# Designing a nanobody against the RRM domain of yeast GBP2

The starting design is a 123-residue nanobody for which modelling finds no well-defined position on its target, an RNA recognition motif (RRM) domain of the Saccharomyces cerevisiae mRNA-binding protein GBP2. All structures and binding effects here come from computation, and none has been measured.

Target sequence: FEVFIINLPYSMNWQSLKDMFKECGHVLRADVELDFNGFSRGFGSVIYPTEDEMIRAIDTFNGMEVEGRVLEVREGRF

Starting binder: QVQLVETGGGLVQAGGSLRLSCAASGSTSNIVFYGWFRQAPGKEREFVATIFSLSGLTYYADSVKGRFTISRDNGKNMVYLQMHSLKPEDTAIYYCAARDLNLPRSDSIYHYWGQGTQVTVSS

The two are predicted to dock like this:
Amino acid sequence: FEVFIINLPYSMNWQSLKDMFKECGHVLRADVELDFNGFSRGFGSVIYPTEDEMIRAIDTFNGMEVEGRVLEVREGRF
Amino acid sequence: QVQLVETGGGLVQAGGSLRLSCAASGSTSNIVFYGWFRQAPGKEREFVATIFSLSGLTYYADSVKGRFTISRDNGKNMVYLQMHSLKPEDTAIYYCAARDLNLPRSDSIYHYWGQGTQVTVSS
């Protein structure tokens, strides 16, 4: 079950993203999209093993302010 | 239910230091993060700092970075805000807040709020 994160702080890497989203469940995978120079594009994804964990993560983090940016957190494509 | 009680406010001169404490009681095992907020007279409540329960990650408002530190006491259900280099513009009522993992959000991400503690910084 995939969660998409939009408007990530450019300073946030995949490890920080994973550590943050572990608060809501078991994180199978966390990724931050990078450009060809290796810089963050401000998008990320997190995969949970269950729908309940995914829903909990969306409910917890959507609209949260991190490093001056307001996160958008939503359901990804399956 | 969780109750939050702030202490440690007071009057301090500019350049001084103060430590605020937030005692959490009740069903605290489901708290995912704690935050500090402040509200000056005639202004909206603003974010100050947050700390995550599991990871220990911390985040700060730009206005307090390098001056304020949020921390937790392991196993004591205490959250602290250590304030250094205080300025008159830091004068406000400071509130502790918490997010419960198992409750649905409403208008606010935070479910629980303390009554606040006054911090006054004189010039």

Numbering runs sequentially along each chain, without an antibody numbering scheme. Each round makes substitutions in the binder and compares the result with the baseline, the best design so far.

## Round 1: S55N/L101G

S55N puts an amide in CDR2, and L101G removes a CDR3 side chain. With the baseline unplaced, neither original residue has known partners. On a first look, the pair seems to hurt predicted binding. The variant is also unplaced, so contacts offer no explanation.

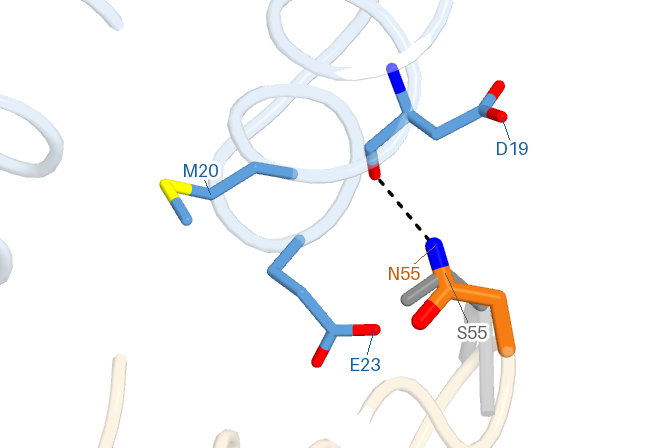
S55N near target D19, M20 and E23, with the old side chain gray, the new one orange and target residues blue. Throughout, dashed lines are the polar contacts of just the one model drawn; the text counts only contacts that most of the models share.

## Round 2: S53L/R99Y

S53L adds hydrophobic bulk to CDR2, while R99Y trades a CDR3 charge for an aromatic ring. Neither position has assigned contacts. The binder is predicted to bind worse. It still lacks a reliable pose, and the two effects cannot be separated.

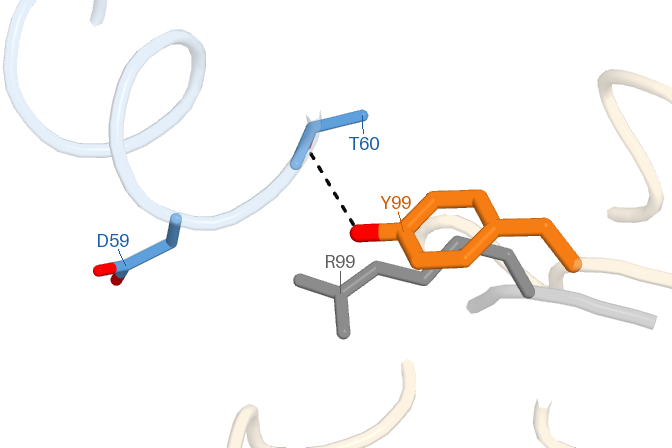
R99Y with target D59 and T60.

## Round 3: V32T/L101M

V32T introduces a hydroxyl in CDR1, and L101M makes a CDR3 side chain more flexible, again at positions without known partners. We would expect weaker binding than the baseline's. No dependable interface emerges to show why.

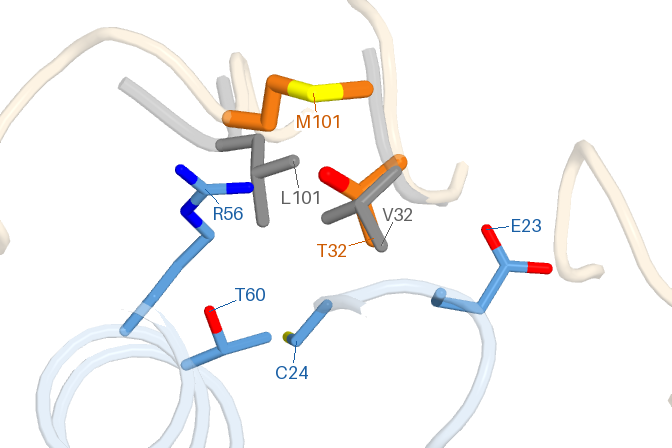
V32T/L101M with target E23, C24, R56 and T60.

## Round 4: S55N/R105K

S55N now accompanies R105K, which keeps a positive charge in CDR3. What the original residues touch is unknown. As a result of the pair, predicted affinity is lost, and the pose stays uncertain. Both S55N variants fall behind, but neither tests it alone.

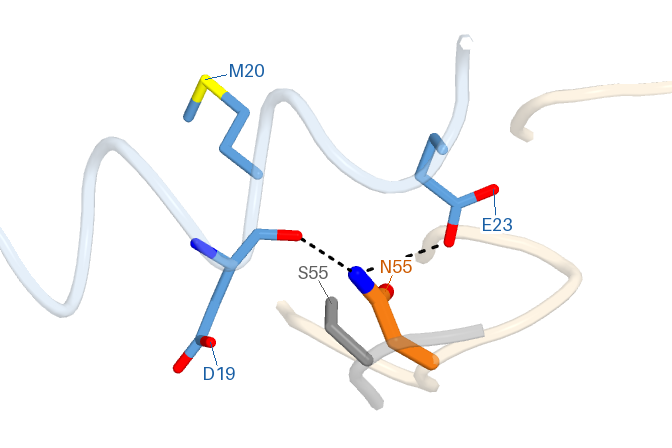
S55N beside target D19, M20 and E23.

## Round 5: S53H

A CDR2 serine with no established partner becomes histidine. This is thought to leave the binder about as able to bind as before. Its position remains unresolved, and the starting design stays the baseline.

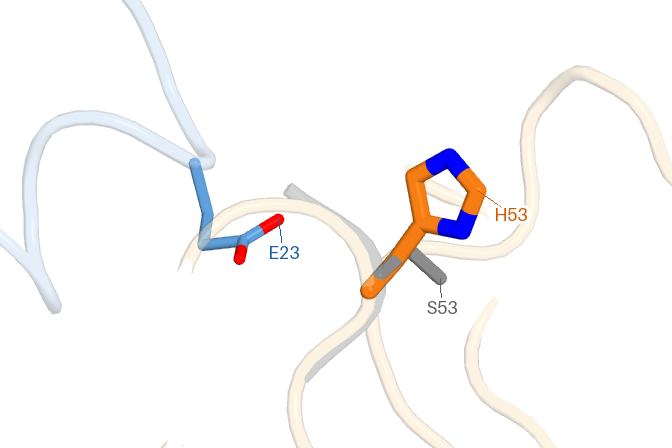
S53H with target E23.

## Round 6: F33M

F33, in CDR1, has no assigned contacts, and methionine replaces its rigid ring with a flexible hydrophobic chain. The prediction is that F33M may render the binder far more potent at binding.

A well-defined complex now appears, with M33 against the target's helical T60. Methionine plausibly fits where the ring could not, letting the surrounding loops settle. F33M is carried forward as the new baseline.

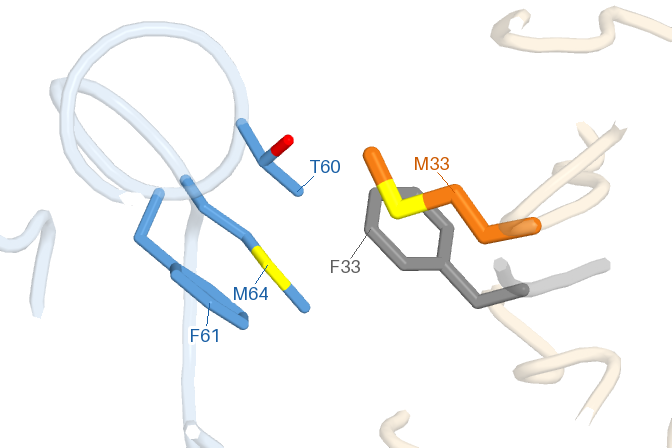
F33M with target T60, F61 and M64.

## Round 7: Y59R/R105L

Binder Y59, in CDR2, lies against target M20, M64 and V66. Binder R105, in CDR3, rests on target D59, hydrogen-bonds to it through its own backbone, and also bonds to the backbone of target N62. Making them arginine and leucine seems to hurt predicted binding severely.

The defined pose is lost. One substitution brings charge to a hydrophobic patch and the other removes a polar side chain from polar partners, so either could be responsible.

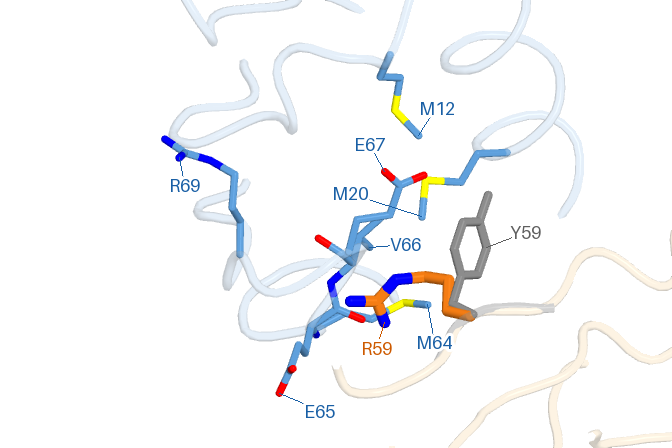
Y59R, laid onto the earlier design's pose, with target residues including M20, M64 and V66.

## Round 8: F52R

F52, in CDR2, nestles against target E23, F61 and M64. With arginine here, the binder is predicted to bind far worse and no longer docks reliably. Although E23 offers an opposite charge, the site is largely hydrophobic, and burying a charged group there is probably too costly.

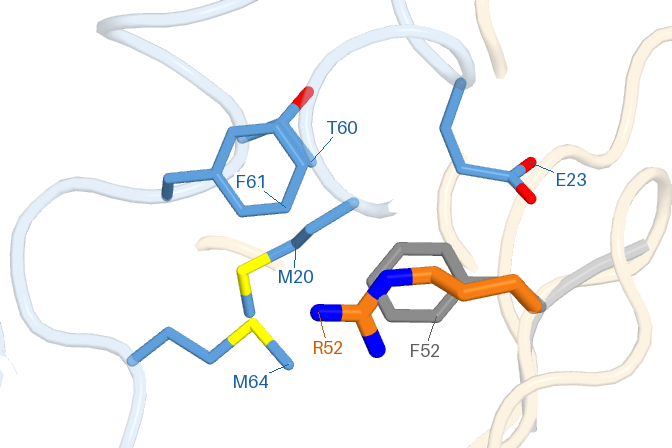
F52R, laid onto the earlier design's pose, with target M20, E23, T60, F61 and M64.

## Round 9: N102K/I109L

In CDR3, N102 only grazes target R56, while I109 sits against target T60, G63 and M64. For N102K/I109L, we would expect much weaker binding than the baseline's. No reliable pose remains. Lysine might be repelled by R56, or leucine might fit poorly, and this round cannot distinguish the two.

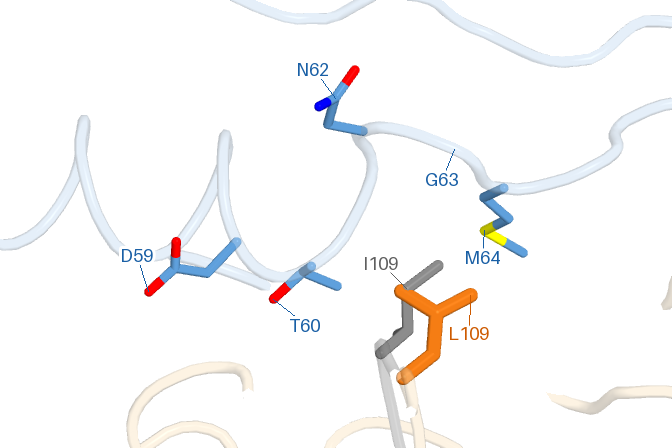
I109L with target D59, T60, N62, G63 and M64.

## Round 10: L101R

Binder L101 leans on target C24 and R56. As a result of L101R, a great deal of predicted affinity is lost. The arginine merely brushes target E23 and R56. It likely gives up leucine's nonpolar packing while bringing one positive charge close to another.

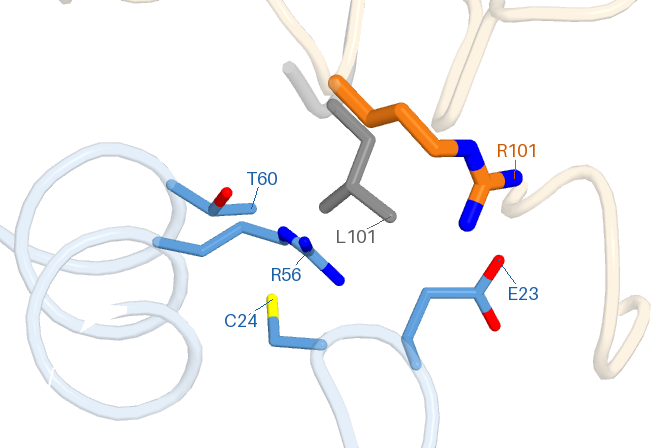
L101R with target E23, C24, R56 and T60.

## Round 11: L54I/L57Y

In CDR2, L54 packs against target E23 and hydrogen-bonds to it from the backbone, while L57 contacts target D19. L54I/L57Y is thought to leave the binder far less able to bind. The complex becomes uncertain. Isoleucine's branching near the backbone could disturb the loop, or tyrosine could be too bulky, but neither is tested alone.

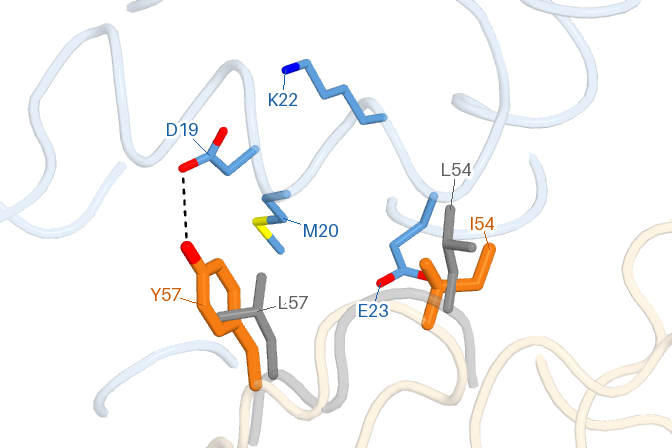
L54I/L57Y with target D19, M20, K22 and E23.

## Round 12: L101F

The leucine against target C24 and R56 now becomes phenylalanine. This may render the binder less potent at binding, according to the prediction. F101 keeps both partners, so the contacts do not explain the decline. Leucine's size and shape may simply fit better.

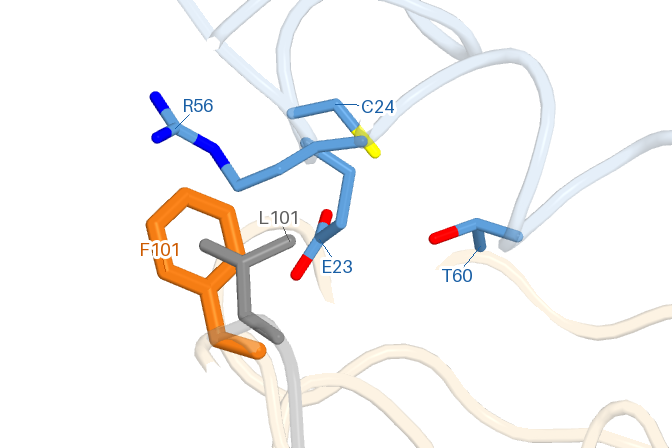
L101F with target E23, C24, R56 and T60.

## Round 13: I109L

I109, which touches target T60, G63 and M64, is changed on its own. The substitution seems to hurt predicted binding greatly, and the pose dissolves. I109L is thus enough to account for round 9, leaving the effect of N102K unknown. Because the two residues are isomers, the position of the branch probably matters, for packing or for the shape of CDR3.

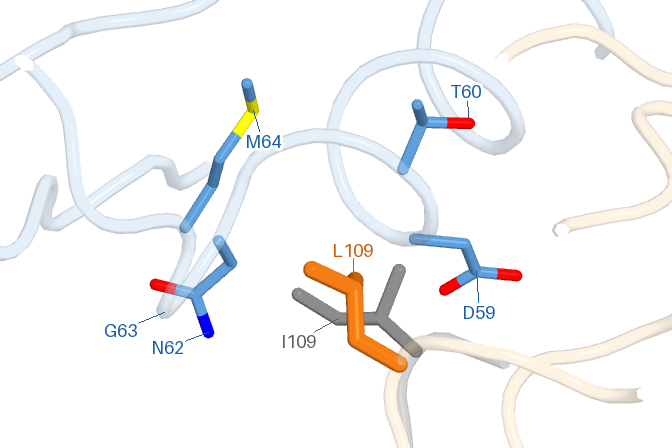
I109L beside target D59, T60, N62, G63 and M64.

## Round 14: L54H

Histidine replaces L54, which meets target E23 through packing and a backbone hydrogen bond. The binder is predicted to bind about as well as before, and the baseline is unchanged. H54 makes only glancing contact with E23, suggesting that leucine's contacts here are not essential.

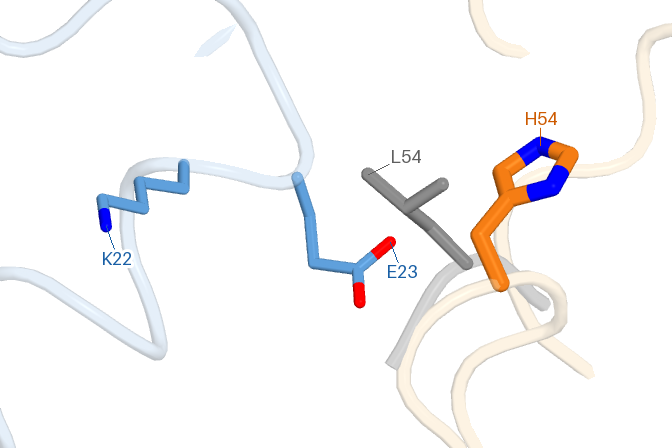
L54H with target K22 and E23.

## Round 15: F52L/D107G

F52 contacts target E23, F61 and M64, whereas D107, in CDR3, has no consistent partner. For F52L/D107G, we would expect stronger binding than the baseline's.

L52 keeps target E23 and F61 and exchanges M64 for M20, while binder S53 gains a backbone hydrogen bond to E23. A smaller hydrophobic residue may let CDR2 sit closer. G107 has no lasting contact either, but could help through loop flexibility or charge removal, so the credit stays with the pair. Both enter the baseline.

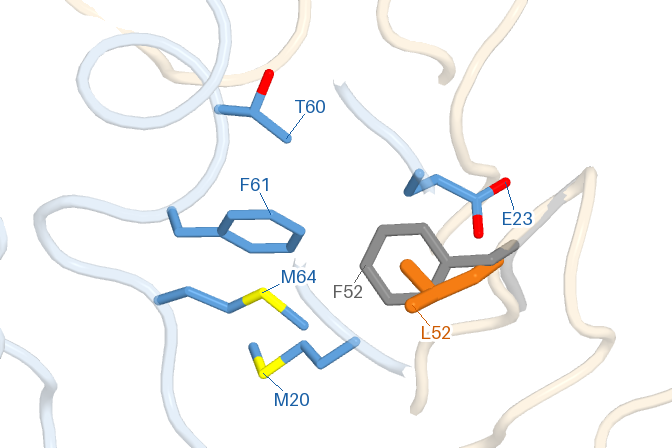
F52L with target M20, E23, T60, F61 and M64.

## Round 16: L52N

L52, now against target M20, E23 and F61, becomes the similarly sized but polar asparagine. As a result, much predicted affinity is lost, along with the defined pose. Together with F52R, this suggests that the site needs a hydrophobic side chain, and that size alone is insufficient.

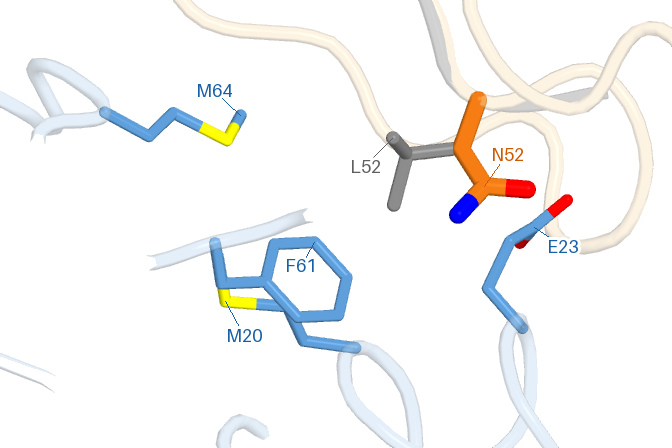
L52N, laid onto the earlier design's pose, with target M20, E23, F61 and M64.

## Round 17: S53G/S55D

Both CDR2 serines hydrogen-bond to target E23 from their backbones, and S55 adds a side-chain bond. S53G/S55D is thought to leave the binder much less able to bind.

G53 keeps its bond, but D55 only skims target D19 and E23. Binder M33 loses target T60, and binder L57 loses target M20. New contacts, from binder L54 to target K22 and a salt bridge from binder K65 to target E67, do not compensate. Repulsion between D55 and the nearby acids is a likely cause, though glycine may also loosen the loop.

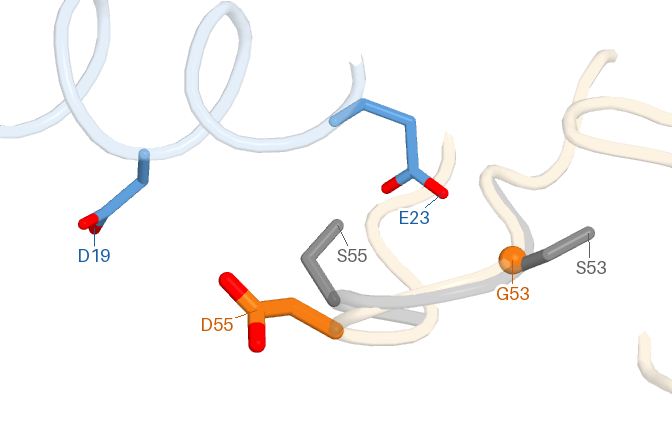
S53G/S55D with target D19 and E23.

## Round 18: T50V/S53V

In CDR2, T50 packs against target M64, and S53 bonds to target E23 through its backbone. Changing both to valine may render the binder more potent at binding, the prediction suggests.

V50 only lightly touches M64, and V53 keeps the backbone bond, so the contacts do not explain the gain. Two β-branched nonpolar residues might steady the loop. Both are carried into the new baseline.

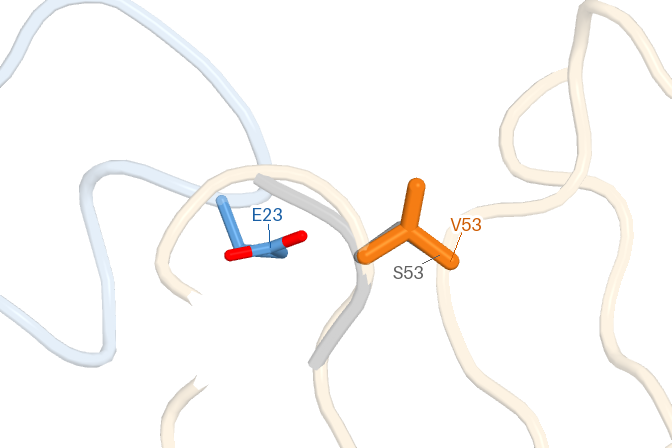
S53V with target E23.

## Round 19: L52D/L54P

L52 sits against target M20, E23 and F61, and L54 offers E23 packing and a backbone hydrogen bond. L52D/L54P seems to hurt predicted binding badly, leaving no reliable pose. Aspartate brings negative charge to a hydrophobic site beside E23, while proline has no backbone NH to donate and constrains the loop. Either could contribute.

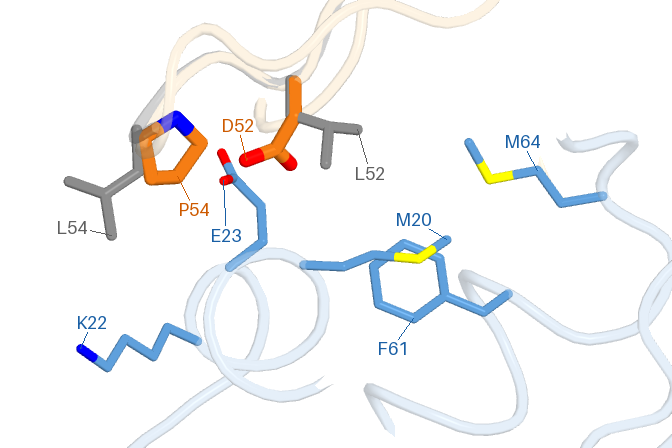
L52D/L54P, laid onto the earlier design's pose, with target M20, K22, E23, F61 and M64.

## The resulting design

The best design is that of round 18, carrying F33M/T50V/F52L/S53V/D107G. It has a well-defined modelled interface and is predicted to bind far better than the starting design.

Final binder: QVQLVETGGGLVQAGGSLRLSCAASGSTSNIVMYGWFRQAPGKEREFVAVILVLSGLTYYADSVKGRFTISRDNGKNMVYLQMHSLKPEDTAIYYCAARDLNLPRSGSIYHYWGQGTQVTVSS

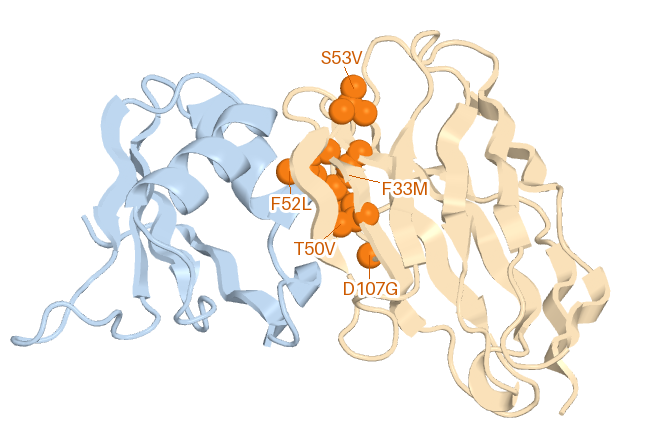
The whole final complex, with the target pale blue, the binder pale orange and side chains that differ from the start as orange spheres.

## What this target wants from a binder

The predictions favor hydrophobic side chains over the patch formed by the target's helical M20 and F61 and its strand residues M64 and V66. Binder L52, Y59 and I109 cover this patch, with L57 against target D19 and M20 and framework F47 against target E65. Shape matters too. In single substitutions, methionine beats phenylalanine at binder position 33, isoleucine beats leucine at 109, and leucine beats phenylalanine and arginine at 101.

Target E23 is the modelled polar anchor. It takes hydrogen bonds from the binder's backbone at 53 to 55 and from the S55 side chain, with binder V32 packed alongside. Position 54 tolerates histidine, and valines at 50 and 53 are favored as a pair. In CDR3, R99 hydrogen-bonds to target T60 and R105 to the backbone of target D59 and N62, although neither arginine is tested alone.

The predictions argue most clearly against polar or charged residues at binder position 52, arginine at 101 and leucine at 109. On the weaker evidence of paired substitutions, they also discourage acidic side chains near target D19 and E23, proline at binder position 54, and charge in place of binder Y59.